# Minibinder variants against a bacterial YdhG-like protein

The target was a bacterial YdhG-like domain-containing protein, possibly a single domain of it. Its site was a set of strands with adjoining loops and helical residues, where tyrosines and other hydrophobic side chains lay among several arginines and lysines.

Target sequence: MEERKQIFYQIKSLMKKYEPSLVARSDFDSRYELWSEKEIEIDGRKRKEFYFAGLIIQSNYVGFYFMPIYTDASLKDIFESELLSTLKGKSCFHIKKLDKKLLTQIKKSLEIGFKLYKKRGWV

Starting minibinder, 70 residues: MTFEELKKEFDHKDLIDHFEVLLKEEQNDEAPRLYNRGYKAYQNRNKYSTEELYEILYEIYEEFMELYSQ

The two are predicted to dock like this:
């Protein structure tokens, strides 16, 4: 639990830089989730909110949920192998250990994802 | 993800949390129904063995993954 709390807060500190452009709809000791609240249209459907990324402390890891990789699978081509090796499913990275290299990769991923959202007009 | 891999990566509660995020990410009308099925099964978990509940949740997980493919 203590290691997972450290991982959680380290990644959260990177994510807080995107407030208030992204809104923290969950901000608890075990959960932190950022959304865009810009009204947008995707594939002919209007949305008042759009998920960006989230952190959930889970039983054996910190779940880092990262919507940009779900919306654009080509992001897998530019992410580094250490981060990609933690990917389970389409958009969740299971972070069991966090070193400086992986933290730097997560920081870059957040920057890329946010730029993607801005380019597409989603934030 | 295979059934055995899913059991290795998730506790039952972790799967419910995972489904909740999938619901938030996916804008498909079936996503709320899938989440509610999983949540109800978890609420009634005392009625199932550990393996039986994993089987139920795995079916829901696969249905979520199919929504993501559309």
């Amino acid at each position: 639990m203590e290691e997972r709390k450290q991982i959680f807060y380290q990644i959260k500190s990177l994510m807080k830089k995107y407030e208030p452009s992204l809104v923290a709809r969950s901000d608890f000791d075990s959960r932190y989730e950022l959304w865009s609240e810009k009204e947008i249209e995707i594939d002919g459907r209007k949305r008042k909110e759009f998920y960006f990324a989230g952190l959930i402390i889970q039983s054996n890891y910190v779940g880092f949920y990262f919507m940009p990789i779900y919306t654009d699978a080509s992001l897998k081509d530019i992410f580094e192998s250490e981060l990609l090796s933690t990917l389970k499913g389409k958009s969740c990275f299971h972070i069991k250990k966090l070193d400086k290299k992986l933290l730097t990769q997560i920081k870059k991923s957040l920057e890329i994802g946010f730029k993607l959202y801005k380019k597409r007009g989603w934030v | 993800m295979t059934f055995e891999e899913l059991k290795k990566e998730f506790d039952h509660k972790d799967l419910i949390d995972h489904f909740e995020v999938l619901l938030k990410e996916e804008q498909n009308d079936e996503a709320p129904r899938l989440y509610n099925r999983g949540y109800k099964a978890y609420q009634n978990r005392n009625k199932y063995s550990t393996e039986e509940l994993y089987e139920i949740l795995y079916e829901i997980y696969e249905e979520f993954m199919e929504l993501y493919s559309q």

All structures and binding outcomes here were computational predictions, and none was measured.

In the starting model, binder helix 2 supplied most of the interface, running from Asp14 at the target's Gln58–Ser59 loop to Glu26 at target Tyr70. Binder Glu9 and Phe10 met target His94, while Tyr68 in helix 4 rested against target Tyr70 and Lys90. Each design was made from, and compared with, the best one so far, called the template.

## 1. Phe10Gln and Glu20Asn

Phe10Gln with Glu20Asn had a strongly negative predicted effect. In the template, Phe10 in the loop after helix 1 lay against target His94, and Glu20 in helix 2 formed a salt bridge with target Arg31. The variant could not be placed reliably. Losing the aromatic ring, the charge or both may have been responsible.

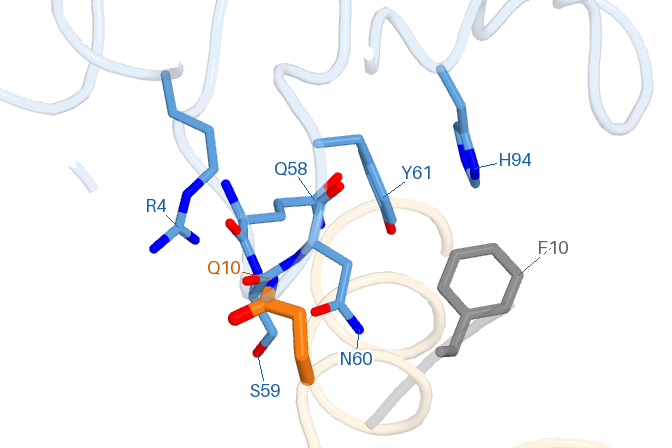
Phe10Gln overlaid on the template's pose near target Tyr61 and His94, with the old side chain gray, the new one orange and target residues blue. Here and below, any dashes link polar atoms that lie close in one sampled model; the text goes by what most predictions agree on, which may be fewer bonds.

## 2. Tyr68Val

Tyr68Val left predicted binding essentially unchanged, and the template stayed. The smaller valine still touched target Tyr70 and Lys90, and its backbone hydrogen-bonded to Lys90. Among the shifts elsewhere, binder Met1 left target Lys88 and binder Glu25 reached target Tyr70. The aromatic ring at position 68 appeared dispensable.

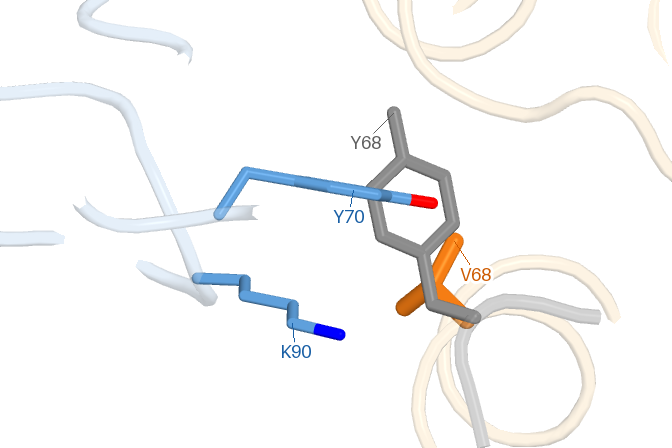
Tyr68Val beside target Tyr70 and Lys90.

## 3. Tyr68His

The predicted effect of Tyr68His was neutral, so it was not kept. Histidine retained both of tyrosine's partners and added a hydrogen bond to target Tyr70, while binder His18 lost its hydrogen bond to target Tyr65. A smaller, more polar ring offered no evident net advantage.

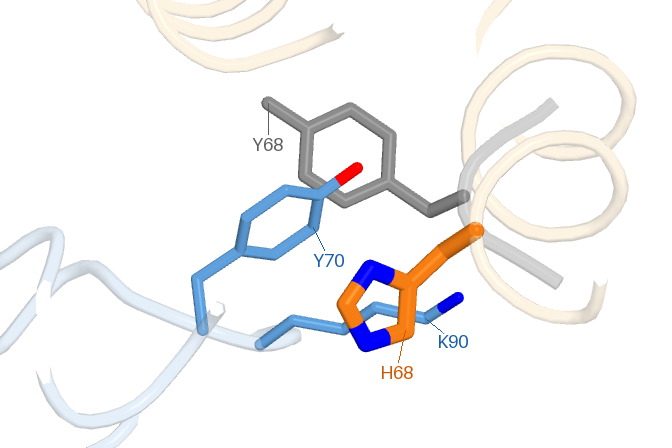
Tyr68His with target Tyr70 and Lys90.

## 4. His18Phe and Val21Glu

Predicted binding was greatly reduced by His18Phe with Val21Glu, both in helix 2. His18 had hydrogen-bonded to target Tyr65 and touched Cys92, and Val21 had nestled against target Tyr51 and Tyr65. No dependable complex emerged. Phenylalanine cannot make that hydrogen bond, and glutamate would bring charge into an aromatic patch, so either could have done harm.

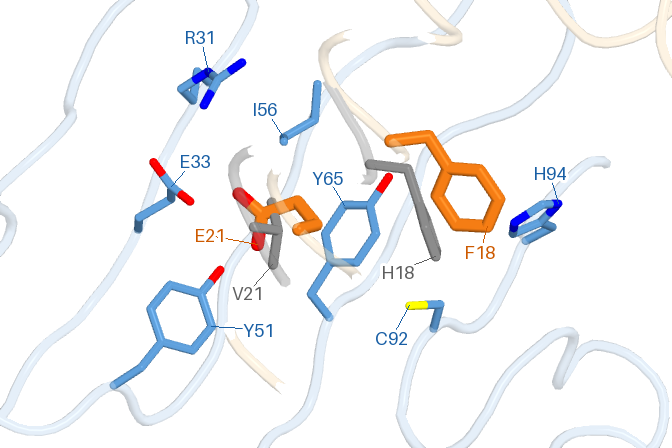
His18Phe and Val21Glu among target Tyr51, Ile56, Tyr65 and Cys92.

## 5. Asp14Ala

With Asp14Ala, predicted binding was about the same, and the template was retained. Asp14, early in helix 2, had contacted and hydrogen-bonded to target Gln58 and Ser59. Alanine kept only a contact with Gln58, while binder Asp17 gained a hydrogen bond to that residue. The original bonds either contributed little overall or were offset by such adjustments.

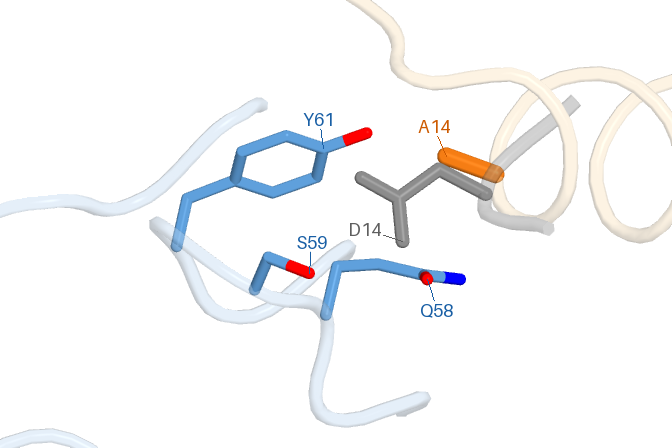
Asp14Ala near target Gln58, Ser59 and Tyr61.

## 6. Phe10His and Glu26Trp

Combining Phe10His with Glu26Trp sharply reduced predicted binding. Phe10 had leaned on target His94, and Glu26, at the end of helix 2, had hydrogen-bonded to target Tyr70. The variant's placement was too uncertain to assign contacts. A more polar ring at position 10 and much greater bulk at position 26 were both plausible causes.

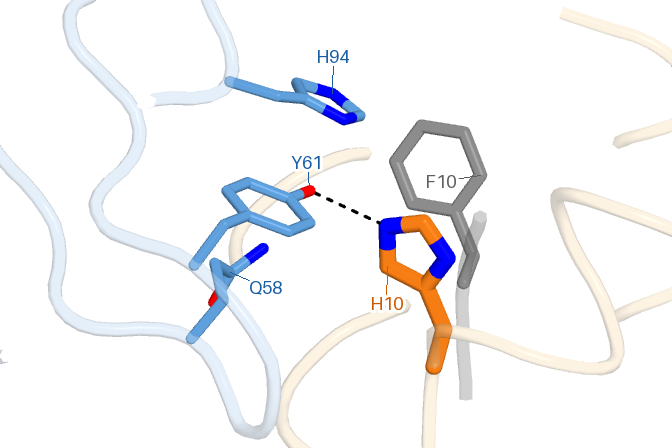
Phe10His near target Gln58, Tyr61 and His94.

## 7. Asp14Asn

Asp14Asn had a large negative predicted effect. The mutation replaced the carboxylate at the target's Gln58–Ser59 loop with a neutral amide of similar size, and the binder no longer settled into a credible position. Loss of charge alone was a poor explanation, because alanine had been tolerated. The contacts did not account for the difference.

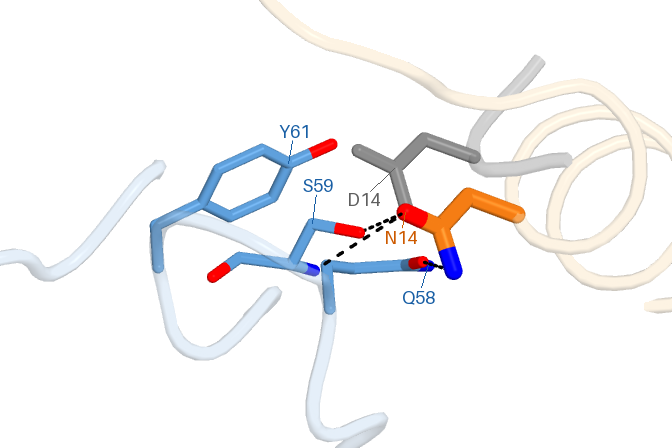
Asp14Asn beside target Gln58, Ser59 and Tyr61.

## 8. Val21Gln

Val21Gln reduced predicted binding, and the starting design remained the template. Valine had presented a compact, nonpolar surface to target Tyr51 and Tyr65, whereas the glutamine variant yielded no trustworthy arrangement. This suggested that the patch disfavored longer, polar side chains, consistent with the design containing Val21Glu.

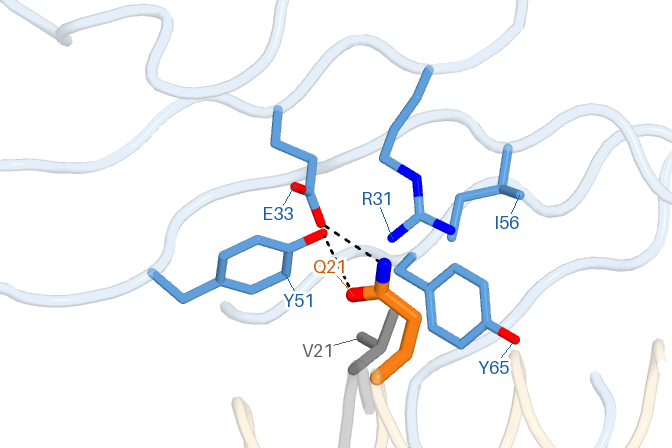
Val21Gln facing target Tyr51, Ile56 and Tyr65.

## 9. Tyr68Met

Tyr68Met greatly improved predicted binding, and this design became the template. Methionine lay against target Tyr70 and Lys90 just as tyrosine had, so the identity of its partners did not explain the gain. Its flexible, unbranched side chain may have fitted the target's ring and the hydrocarbon stretch of the lysine better than tyrosine, valine or histidine could.

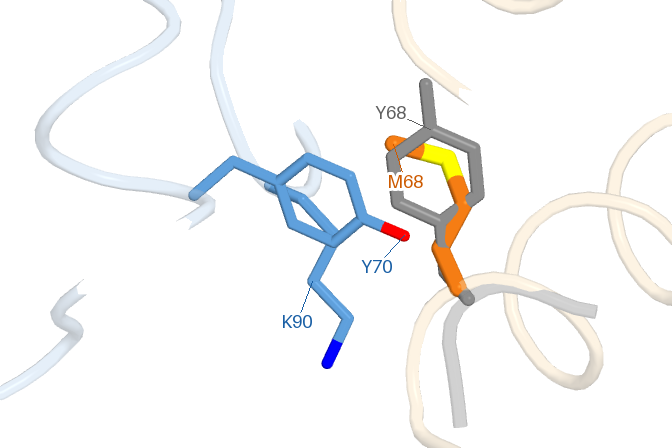
Tyr68Met next to target Tyr70 and Lys90.

## 10. Glu9Gln and Glu25Ile

The predicted effect of Glu9Gln with Glu25Ile was negative. In helix 1, Gln9 kept the hydrogen bond to target His94 but lost the salt bridge to Lys96 and the contact with Lys88. In helix 2, Ile25 stayed against target Tyr51 and Met67 and reached Tyr70, but gave up the hydrogen bond to Ser91. The added nonpolar contact apparently did not repay these losses.

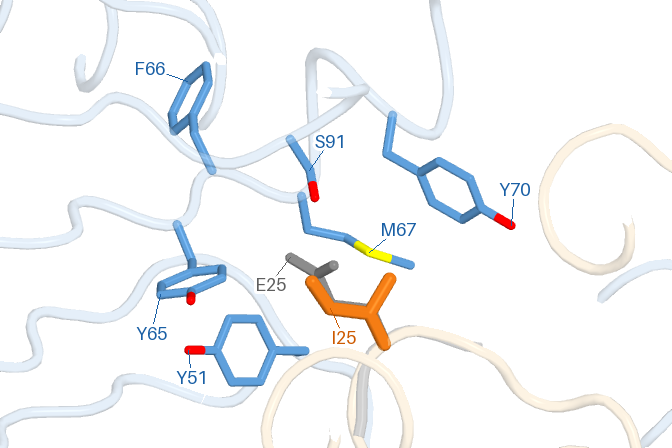
Glu25Ile among target Tyr51, Met67, Tyr70 and Ser91.

## 11. Glu20Arg and Gln27Tyr

Together, Glu20Arg and Gln27Tyr severely reduced predicted binding. Glu20 had paired with target Arg31, and Gln27, in the loop after helix 2, had hydrogen-bonded to target Arg47 and, through its backbone, to Arg45. The new complex was too uncertain to interpret. Repulsion between binder Arg20 and target Arg31 was plausible, but the bulky tyrosine could also have contributed.

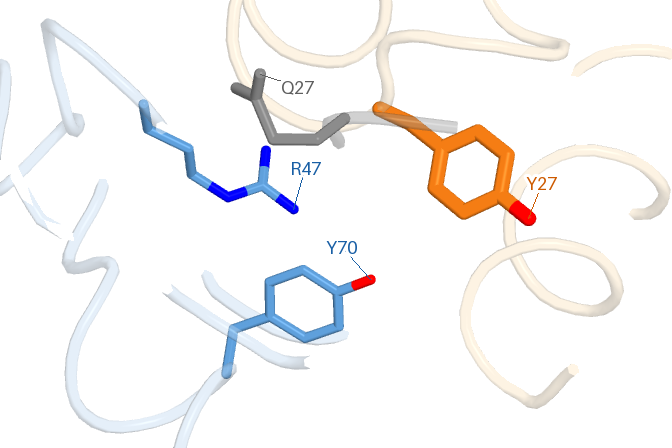
Gln27Tyr overlaid on the template's pose near target Arg47 and Tyr70.

## 12. Val21Ile and Met65Asp

Predicted binding was reduced with Val21Ile and Met65Asp. Ile21 kept valine's contacts with target Tyr51 and Tyr65 and extended to Ile56. In binder helix 4, Met65 had only grazed target Gly89 and Lys90, whereas aspartate formed a salt bridge with Lys90. These added contacts did not explain the decline. Crowding at position 21 or the cost of stripping water from the aspartate might have outweighed them.

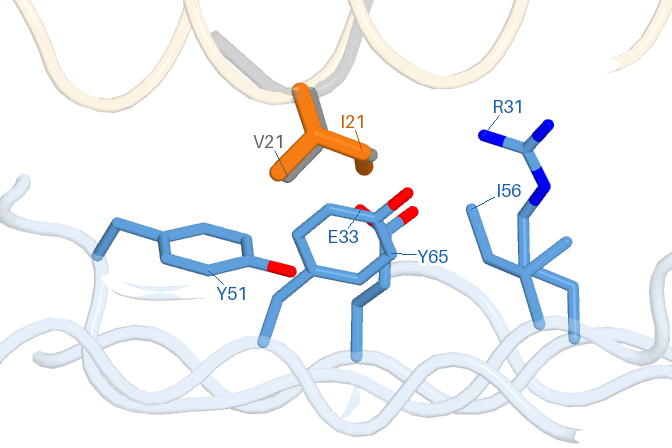
Val21Ile facing target Tyr51, Ile56 and Tyr65.

## 13. Glu9Ser and Gln27Asn

For Glu9Ser with Gln27Asn, the predicted effect was strongly negative. Glu9 had engaged target Lys88, His94 and Lys96, while Gln27 had met target Arg45 and Arg47. No reliable binding mode was found. Both replacements were shorter and may have fallen short of their partners, and serine also lacked the charge for a salt bridge.

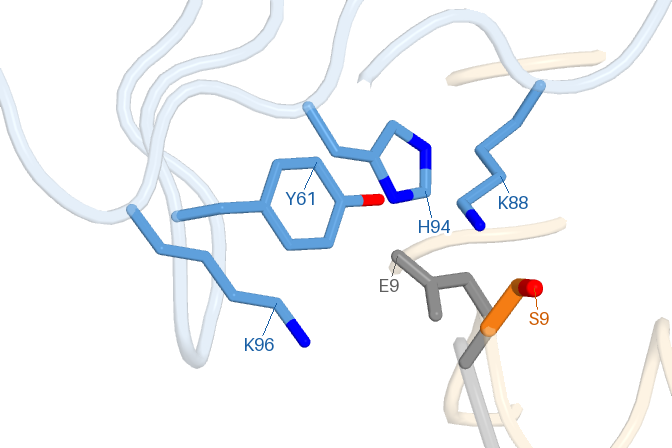
Glu9Ser near target Lys88, His94 and Lys96.

## 14. Phe10Tyr and Asp11Ser

Phe10Tyr with Asp11Ser improved predicted binding, and both joined Met68 in the template. In the loop before helix 2, Tyr10 preserved the contact with target His94 and added one with Tyr61. Ser11 hydrogen-bonded to target Ser59 as aspartate had, while binder Met1 lost touch with target Lys88. Broader aromatic contact or an uncharged partner for Ser59 could have helped, but neither mutation was tested alone.

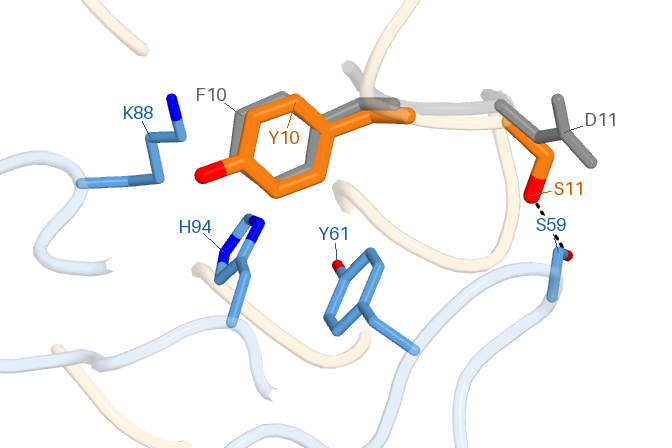
Phe10Tyr and Asp11Ser with target Ser59, Tyr61, Lys88 and His94.

## 15. Met68Trp

Met68Trp greatly reduced predicted binding, so methionine stayed. Tryptophan still contacted target Tyr70 and Lys90 and added a hydrogen bond from its backbone to Lys90, leaving no lost partner to blame. A large, rigid ring probably fitted less well, in keeping with methionine's advantage over the other residues tried here.

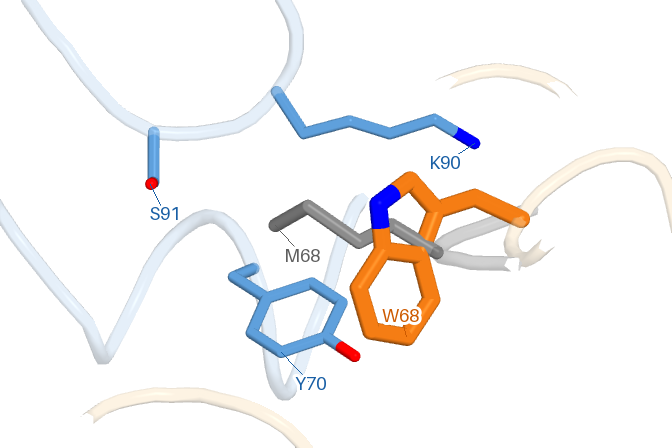
Met68Trp beside target Tyr70, Lys90 and Ser91.

## 16. Asp14Asn and Glu25Tyr

A large negative predicted effect followed from Asp14Asn with Glu25Tyr. Tyr25 kept glutamate's partners, reached target Tyr70 and hydrogen-bonded to the target backbone at Phe66 and Ser91. However, binder Asn14 and Ser11 lost their bonds to target Ser59, and binder Tyr10 left target Tyr61. Asp14Asn had been damaging alone, making it the likelier cause, while the tyrosine's own effect remained unknown.

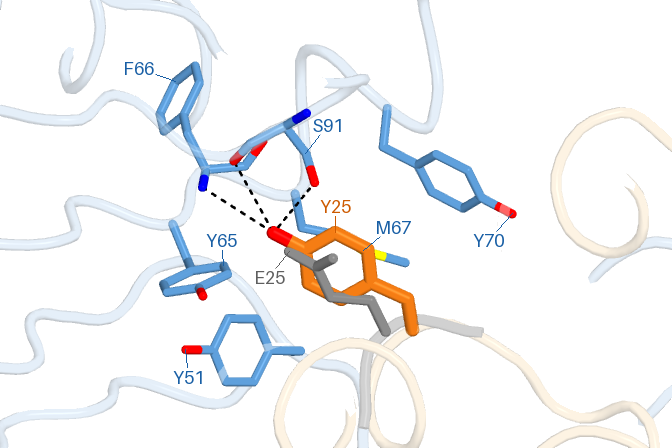
Glu25Tyr among target Tyr51, Phe66, Met67, Tyr70 and Ser91.

## 17. Asp17Ser and Pro32Glu

The predicted effect of Asp17Ser with Pro32Glu was positive, and both were carried forward. In helix 2, Asp17 had formed a salt bridge with target Arg31, whereas serine only brushed Arg31 and Gln58. Position 32, in helix 3, had no consistent target contact before or after. Elsewhere, binder Glu26 settled against target Tyr70, and binder Gln27 gained a hydrogen bond to the backbone of target Glu49. Replacing proline may have relaxed helix 3 and the preceding loop, but the two contributions were not separated.

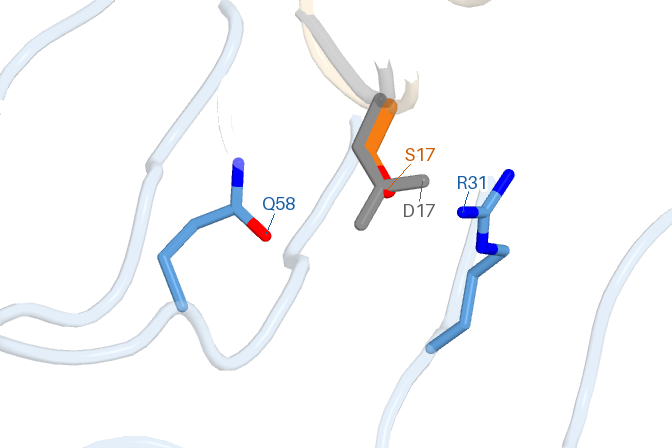
Asp17Ser near target Arg31 and Gln58.

## 18. Asp14Glu and Val21Ile

Asp14Glu with Val21Ile left predicted binding much reduced. Asp14 had engaged target Gln58 and Ser59, and Val21 in this template touched target Tyr51, Ile56 and Tyr65. The variant's position on the target was unresolved. Each mutation added just one carbon while preserving the chemistry, suggesting that at least one of these positions was sensitive to size.

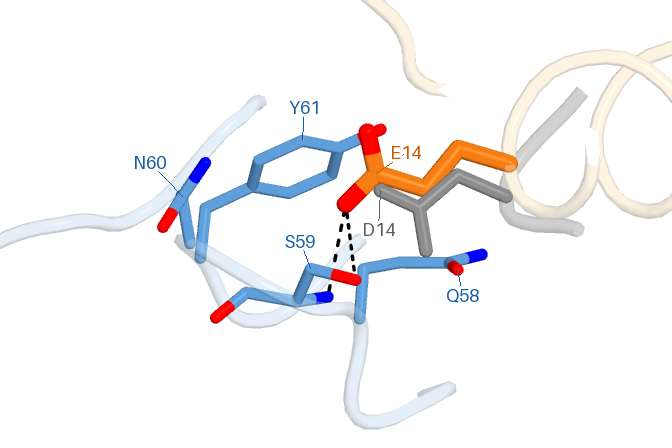
Asp14Glu beside target Gln58, Ser59, Asn60 and Tyr61.

## 19. Asp14Glu and Ser17Asp

Predicted binding was sharply reduced by Asp14Glu with Ser17Asp, and neither was kept. Glu14 still hydrogen-bonded to target Ser59 and now touched Tyr61, while Asp17 regained its salt bridge with target Arg31. However, binder Glu9, Tyr10 and Ser11 lost their respective links to target Lys96, Tyr61 and Ser59. The longer glutamate may have displaced this neighboring segment, although a cost from restoring Asp17 could not be excluded.

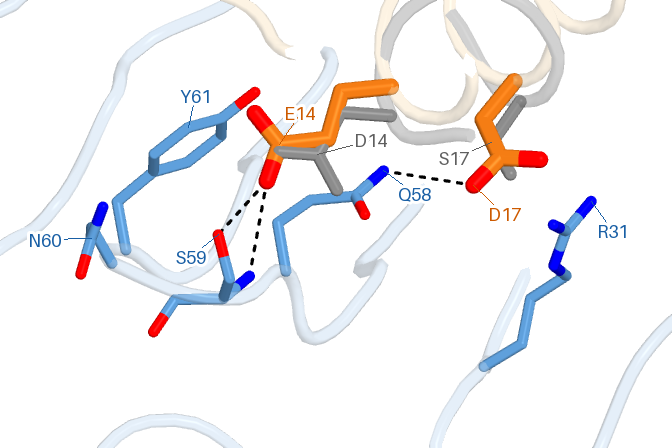
Asp14Glu and Ser17Asp with target Arg31, Gln58, Ser59 and Tyr61.

## The best design and what the predictions favored

Design 17 ranked best, with predicted binding greatly improved over the start and a confidently modelled interface. It carried Phe10Tyr, Asp11Ser, Asp17Ser, Pro32Glu and Tyr68Met.

Final sequence: MTFEELKKEYSHKDLISHFEVLLKEEQNDEAERLYNRGYKAYQNRNKYSTEELYEILYEIYEEFMELMSQ

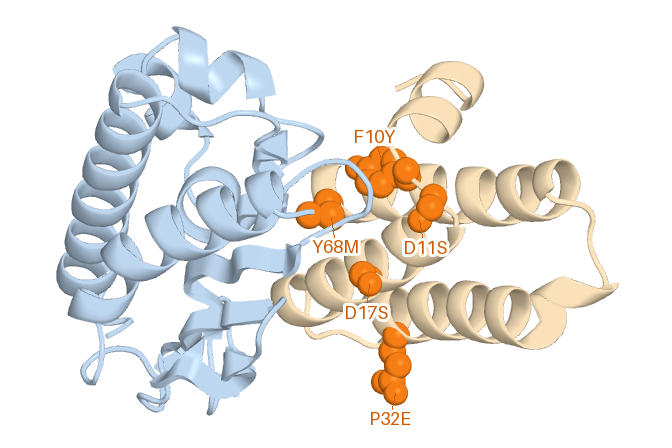
The whole final complex, with the target pale blue, the binder pale orange and side chains that differ from the start as orange spheres.

The predictions favored well-fitted nonpolar side chains at two binder positions. Methionine at 68, against target Tyr70 and Lys90, gave the only gain traced to a single mutation. Compact valine at 21 suited target Tyr51, Ile56 and Tyr65. At position 14, aspartate fitted the target's Gln58–Ser59 loop, although alanine was tolerated in the starting design.

Evidence from paired mutations was less direct. It favored glutamates at binder positions 9 and 20, facing target Lys96 and Arg31, tyrosine at 10 against target Tyr61 and His94, and serine at 11 beside target Ser59. Serine at 17 was favored together with glutamate at 32. The best design also kept hydrogen bonds from binder His18, Glu25, Glu26 and Gln27 to target Tyr65, Ser91, Tyr70 and Arg47, respectively. Binder Lys24, which paired with target Glu33, was never varied.

The clearest residues to avoid in the binder were asparagine at 14, glutamine at 21 and tryptophan at 68. Paired mutations also argued against glutamate at 14, isoleucine or glutamate at 21, glutamine or histidine at 10, and removal of the acids at 9 and 20. Added hydrogen bonds or salt bridges did not reliably improve predicted binding, and side-chain size and shape appeared to matter at least as much.